Minibinder design against a Chryseobacterium AraC family transcriptional regulator

Target sequence: MNKLHEMRNENSFSSFMGLIEILQILAQSDEVKELNTEDTRIKWFLNDKIRMGTIYDYIHENYDKAPNVNVIAENVNLSTPAFCRYFKKQTNMTFTDFVNNYRINQAKLLLLQNAVITEVGFQVGFESLSYFNKLFKKYIGETPSAFKKKHLSKIAN

Starting binder sequence: MSVEEIQEVAENLYIAFLSGDKKKAKEIYKVLKQYIKEFVEENGGDISDNLASALRQYLEVVEKAINGEEDDDALSRALMRLYFQFFHFEYSR

This is the structural model for those sequences.
């Protein structure tokens, strides 16, 4: 949040004449001040939306590898502890749990496309078939085998 | 009903609320409730407990905000929590 404000100040006010014009506008009326207050809240809302998009894009692009919490924290200009608190507050999940849940739901989609069960866990980033099966059952409610059999039999009909 | 359609209507509600146009915010809220109802009916089995909770909490905050019992900060925070759950839903489907 502070970094985005700083970036906005640096990028929007780098020109001396641009800075003077903005200061004149801010100095001229209470109604202008009210508009700027509302614009500021809208900008903070949009900045948070952009931050969420950056985080999800990183997870989407990296879930099948070793996503690094330090990398995404840096990309959104937060310390790693601040990122972890922000992420937990916004998602009600730790980053690790969220990535694993994301992997399981990607695996679900692959199984619906008739992908091979023993390959899907690896394809979505798990290093152990045993752990993949455990988490799939935890998040989906049934084993990958039972899930695939149930849903592909519907397609065959 | 798509997540994107709900998000657009929810953003329009937030903007109407910030501008002080309570009549417009109430009108948008009726559309929003219908869109969320359709989304829940179409996706029921795929809606996680976290998304369901975020949807309920958002609607409660909107109701209170329209009635003058919550402010724009509470509304924006509830909408951001919902957006995180929508992103999770979309990428996990």

All structures and binding outcomes here were computed, and none was measured in an experiment.

1. Predicted binding strength for the Phe84→Tyr + Phe87→Ile variant was lower than for the starting design. Both mutations lay in the binder's fourth helix, one adding a hydroxyl and the other replacing a ring with a branched chain. Neither design could be placed reliably on the target, so contacts offered no explanation. The starting design remained the running best.

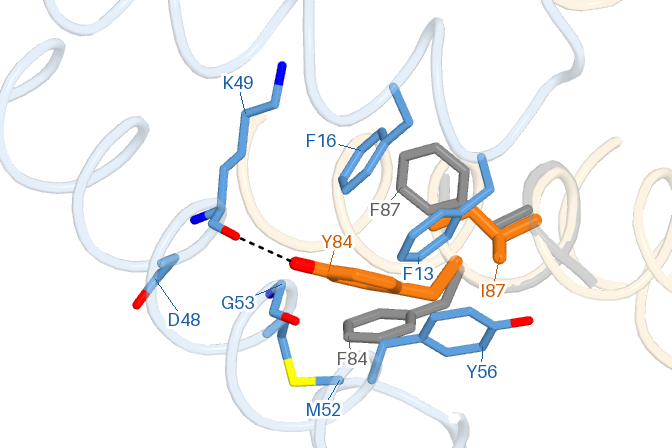
Phe84→Tyr + Phe87→Ile near target Lys49, Met52 and Tyr56, with the old binder overlaid on the new pose, old side chains gray, new ones orange and target residues blue. The close-ups each come from a single predicted structure, whose polar contacts are dashed; the text goes by what most predictions agree on, which may be fewer bonds.

2. With Arg77→Thr + Met80→Leu + Phe87→Arg, binding was expected to increase relative to the running best. The fourth helix now had a defined position. Binder Leu80 lay against target Phe45, Asp48 and Lys49, while binder Arg87 rested on target Gly53 and Tyr56 and formed a salt bridge with Asp57. Thr77 made no consistent contact. A hydrophobic anchor and a charge pair plausibly fixed the helix in place, though their contributions were not separated. This variant became the running best.

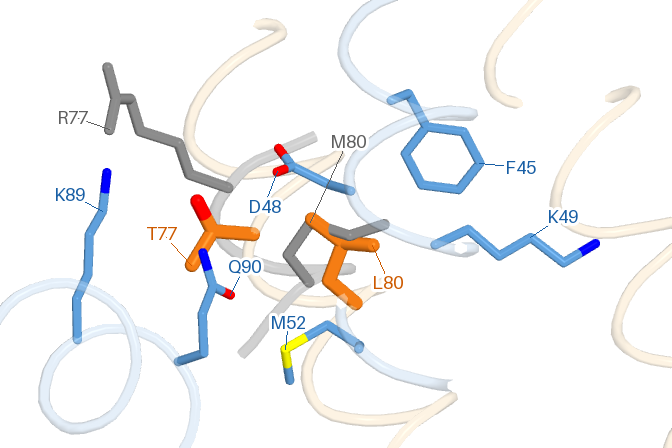
Met80→Leu and Arg77→Thr with target Phe45, Asp48, Lys49 and Lys89.

3. Predicted binding after Leu79→Val + Tyr83→Asn + Tyr91→His: greatly reduced. Binder Leu79 and Tyr83 had both covered target Phe45, with Tyr83 also reaching Lys49. Binder Tyr91 had touched target Tyr56 and His60 and hydrogen-bonded to Asp57. With all three shortened, the binder had no dependable placement, perhaps because too little nonpolar surface remained against Phe45.

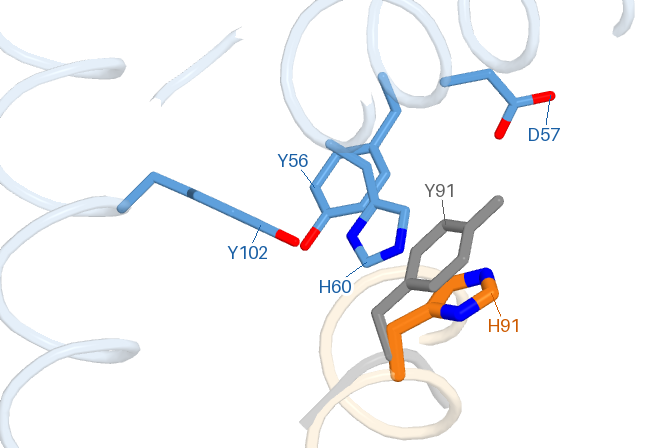
Tyr91→His, overlaid on the earlier pose, with target Tyr56, Asp57 and His60.

4. Checked in silico, Tyr14→His + Tyr83→Arg looked like a major downgrade. Binder Tyr14, in the first helix, and Tyr83 had both contacted target Phe45, and without them the docking became uncertain. The more polar replacements probably suited that ring poorly, and Arg83 would also have put positive charge near target Lys49.

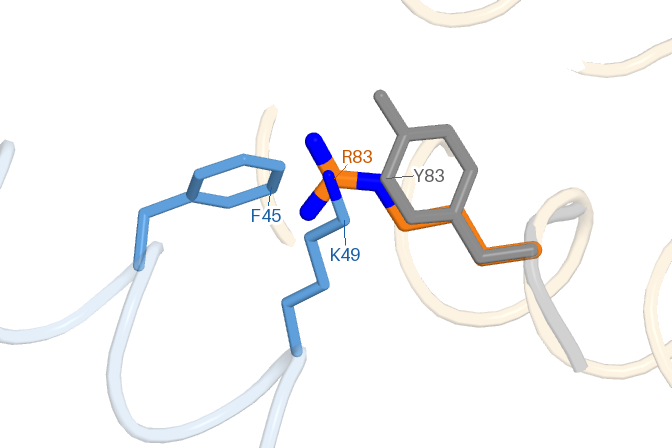
Tyr83→Arg, overlaid on the earlier pose, with target Phe45 and Lys49.

5. Modelled binding strength for the Glu11→Asn + Arg81→Asn + Arg87→Lys variant was far lower than for the running best. Binder Glu11 had touched target Phe45 and paired with Lys49, Arg81 had hydrogen-bonded to the backbone of target Lys89, and Arg87 had paired with target Asp57. No reliable arrangement survived. Asparagine lacks the charge and reach of the residues it replaced, and lysine lacks arginine's flat guanidinium group, so any of the three could have mattered.

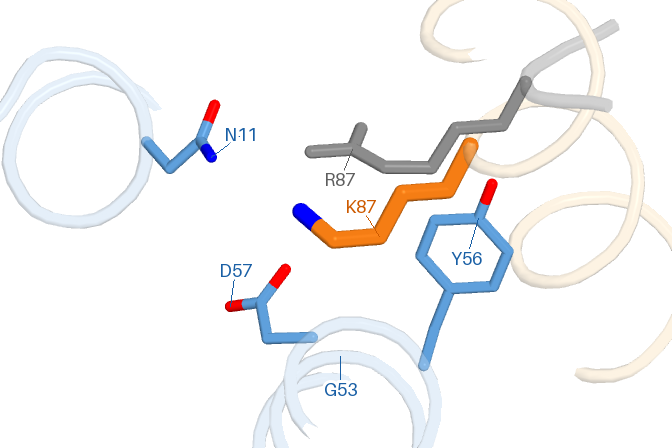
Arg87→Lys with target Gly53, Tyr56 and Asp57.

6. Once Ser76→Trp + Tyr83→Gln + Tyr91→Gln were introduced, binding was expected to decrease sharply, and the binder's position became unclear. Binder Ser76 had only grazed target Phe45, and tryptophan may have been too large there. The glutamines removed the rings that had met target Phe45 and Lys49 (position 83) and Tyr56 and His60 (position 91). Every polar replacement of Tyr83 had accompanied a steep predicted loss, although never as a lone mutation.

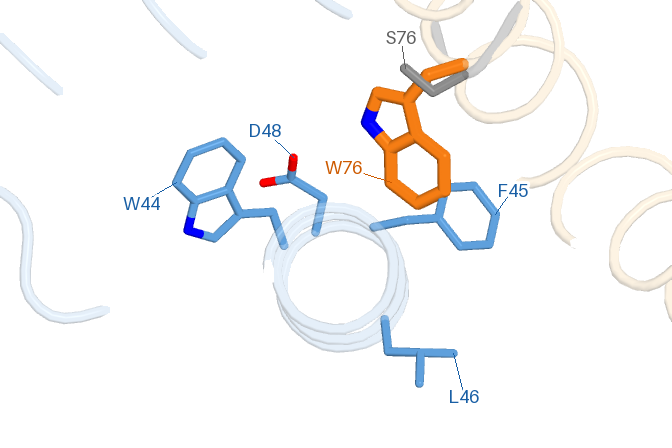
Ser76→Trp, overlaid on the earlier pose, with target Trp44, Phe45 and Asp48.

7. Computed binding after Tyr14→Trp + Ser76→Ala: reduced. Both binder positions had bordered target Phe45, Tyr14 closely and Ser76 marginally. The variant could not be docked with confidence, which left the cause open but suggested that extra hydrophobicity around Phe45 was not enough in itself.

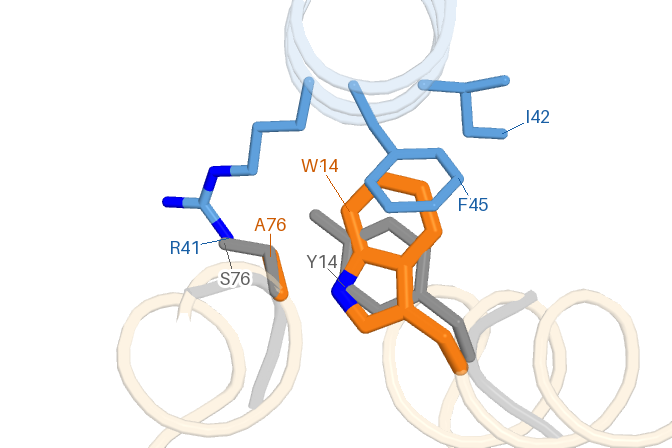
Tyr14→Trp + Ser76→Ala, overlaid on the earlier pose, with target Arg41, Ile42 and Phe45.

8. In the calculation, Leu18→Ile + Phe84→Pro looked like a downgrade. Binder Ile18 kept leucine's contacts with target Arg41 and Ile42. Binder Phe84 had nestled among target Met52, Tyr56, Phe87, Thr91 and Phe98, whereas proline reached only Tyr56 and Phe98. The binder shifted: its His88 left target Tyr56 for Asn105, its Asn50 hydrogen-bonded to target Asn101, and its Ser92 met target Leu109. Proline's tendency to disrupt a helix may have outweighed these gains.

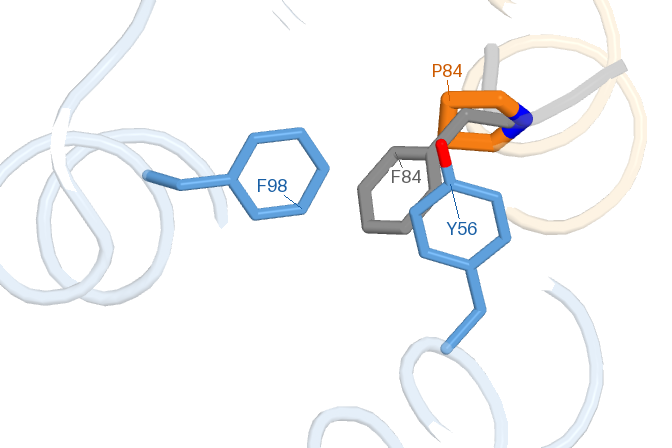
Phe84→Pro with target Tyr56 and Phe98, the old binder overlaid on the new pose.

9. Predicted binding strength for the Phe84→Val variant was higher than for the running best. Valine retained only target Met52 and Phe98 from phenylalanine's neighbours. As the binder moved, its Glu11 settled against target Lys49 and its Tyr83 left target Phe45. This lone mutation helped despite touching less of the target, possibly because a compact hydrophobic side chain let the helix seat better while keeping the backbone hydrogen bond that proline lacks. Val84 was carried forward.

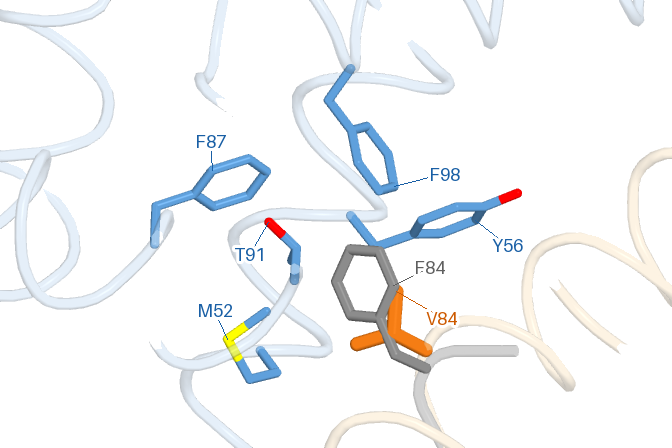
Phe84→Val with target Met52, Tyr56, Phe87, Thr91 and Phe98.

10. With Lys24→Arg + Val84→Phe + His88→Phe, binding was expected to fall far below the running best. Binder Arg24, in the second helix, only brushed target Ile25. Phe88 gave up histidine's hydrogen bond to target Asn105 but added contact with Phe98 and Asn101. The restored Phe84 met target Met52 and Tyr56, and the binder shifted, gaining contacts through Gln7 and Ser76 while its Glu11 lost packing against target Lys49. Given the previous variant, renewed bulk at position 84 was the likeliest cause.

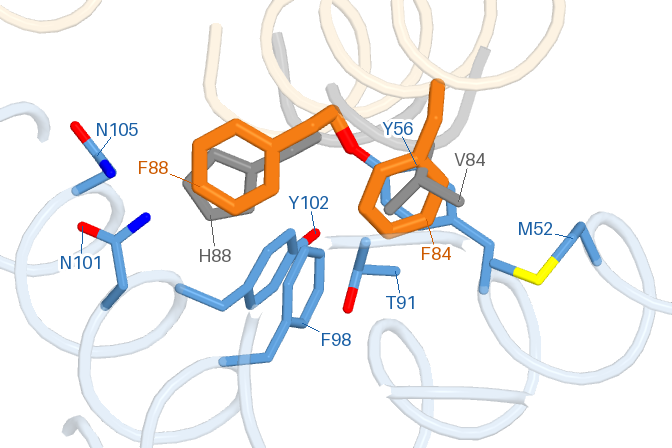
His88→Phe and Val84→Phe with target Met52, Tyr56, Phe98 and Asn105, the old binder overlaid on the new pose.

11. Predicted binding after His88→Phe + Tyr91→Asp: greatly improved. Binder His88 had hydrogen-bonded to target Tyr56 and Asn105; Phe88 lay against Phe98, Asn101, Tyr102 and Asn105, with a backbone hydrogen bond to Tyr56. Binder Asp91 gave up tyrosine's contacts with target Asp57 and His60, instead hydrogen-bonding to Tyr56 and Tyr102 and making a backbone hydrogen bond with Gln106. Binder Arg87 left target Gly53 but gained a backbone hydrogen bond with Tyr56.

A phenyl ring suits this aromatic patch, and a carboxylate is a good acceptor for tyrosine hydroxyls. Neither mutation was tested alone, but Phe88 was evidently acceptable alongside Val84 and Asp91. Both mutations entered the running best.

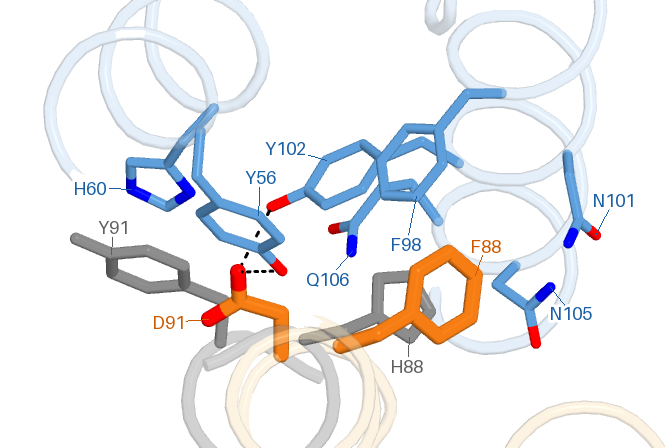
Tyr91→Asp + His88→Phe with target Tyr56, Phe98, Tyr102, Asn105 and Gln106.

12. Checked in silico, Ile15→Leu + Asn50→Pro looked like a step down. Binder position 15 traded a glancing contact with target Glu38 for packing against Ile42. Pro50 lost asparagine's faint contacts with target Met93 and Asn101, and binder Glu11 no longer packed against target Lys49. That loss, or proline straining the third helix, may have outweighed the new hydrophobic contact.

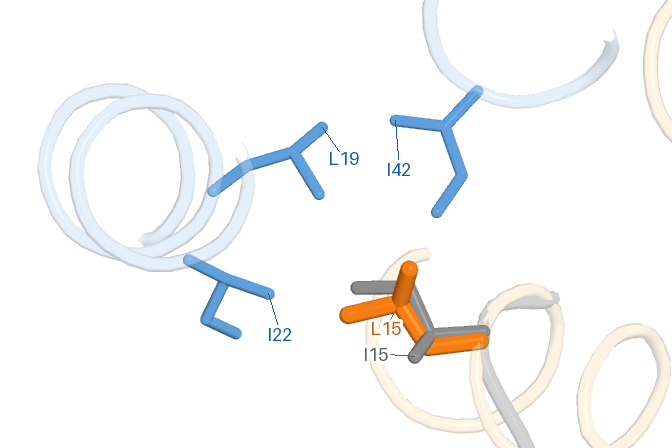
Ile15→Leu with target Leu19, Ile22 and Ile42, the old binder overlaid on the new pose.

13. Modelled binding strength for the Leu18→Val + Gln85→Tyr variant was lower than for the running best. Binder Val18 kept target Arg41 and Ile42, adding Glu38 and a backbone hydrogen bond with Arg41. Tyr85 lost glutamine's slight contact with target Phe98. Binder Glu11, Ile15 and Ser76 gained contacts with target Leu46, Ile42 and Phe45, respectively, so the contacts did not account for the decline.

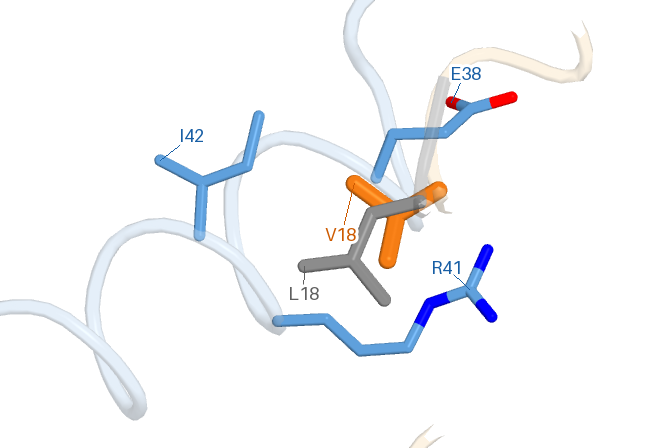
Leu18→Val with target Glu38, Arg41 and Ile42, the old binder overlaid on the new pose.

14. Once Asp72→Asn + Thr77→Ser + Val84→Ala were introduced, binding was expected to drop steeply, and no trustworthy complex emerged. Binder Asp72 had formed a salt bridge with target Arg41, which neutral asparagine cannot reproduce. Thr77 had only skimmed target Lys89 and Gln90. Val84 sat against target Tyr56 and Phe98 in the running best, and alanine may have been too small to fill that space.

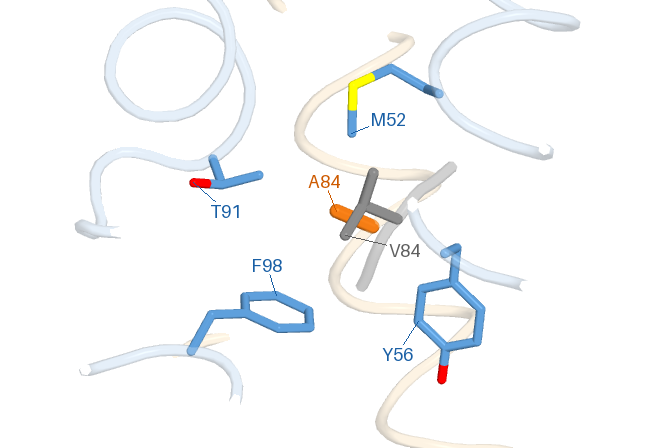
Val84→Ala, overlaid on the earlier pose, with target Met52, Tyr56 and Phe98.

15. Computed binding after Tyr14→Trp + Arg87→Met + Ser92→Met: greatly reduced. Binder Trp14 reached target Ile42 as well as Phe45, and Met92 lay against target Tyr102, Asn105 and Gln106, where serine had made only light contacts nearby. Met87 stayed on target Tyr56 but lost the salt bridge to Asp57. Also gone were the backbone hydrogen bonds linking binder Phe88 and Asp91 to target Tyr56 and Gln106, and binder Glu11's packing against target Lys49. The added nonpolar contact apparently could not make up for these losses.

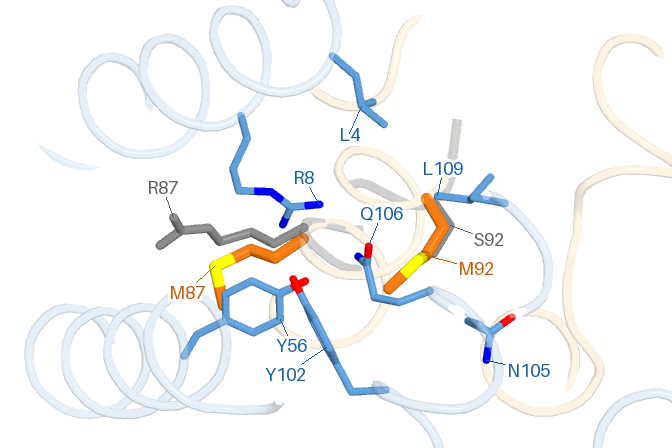
Arg87→Met and Ser92→Met with target Tyr56, Tyr102, Asn105 and Gln106, the old binder overlaid on the new pose.

Variant 11 was the overall best, with a confidently modelled interface and far better predicted binding than the start. It carried Arg77→Thr + Met80→Leu + Phe84→Val + Phe87→Arg + His88→Phe + Tyr91→Asp.

Final binder sequence: MSVEEIQEVAENLYIAFLSGDKKKAKEIYKVLKQYIKEFVEENGGDISDNLASALRQYLEVVEKAINGEEDDDALSTALLRLYVQFRFFEDSR

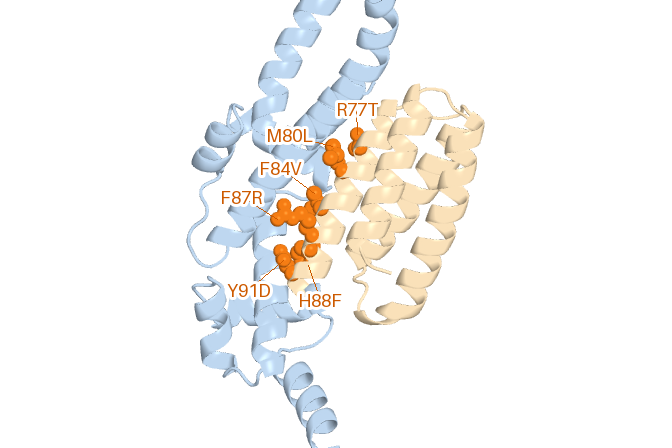
The final complex, with the target pale blue, the binder pale orange and side chains that differ from the start shown as orange spheres.

The predictions favored a binder whose fourth helix, supported by the first, spanned two hydrophobic patches on the target. At the first patch, binder Tyr14, Leu79 and Leu80 covered target Phe45, with Leu18 on target Ile42 and the ring of Tyr83 on target Lys49 and Gly53. At the second, around target Tyr56, Phe98 and Tyr102, they favored a compact hydrophobic valine at binder position 84, phenylalanine at 88 and a short hydrogen-bond acceptor, aspartate, at 91. Complementary charges flanked these patches: binder Glu11, Asp72 and Arg87 paired with target Lys49, Arg41 and Asp57, respectively, while binder Arg81 reached the backbone of target Lys89.

The predictions disfavored variants that neutralized those charges, put polar residues at binder position 83, introduced proline into a helix, or moved position 84 to phenylalanine or alanine. Only the preference for valine over phenylalanine was isolated by a single mutation; the rest was inferred from combinations. Extra contacts alone were a poor guide to predicted binding.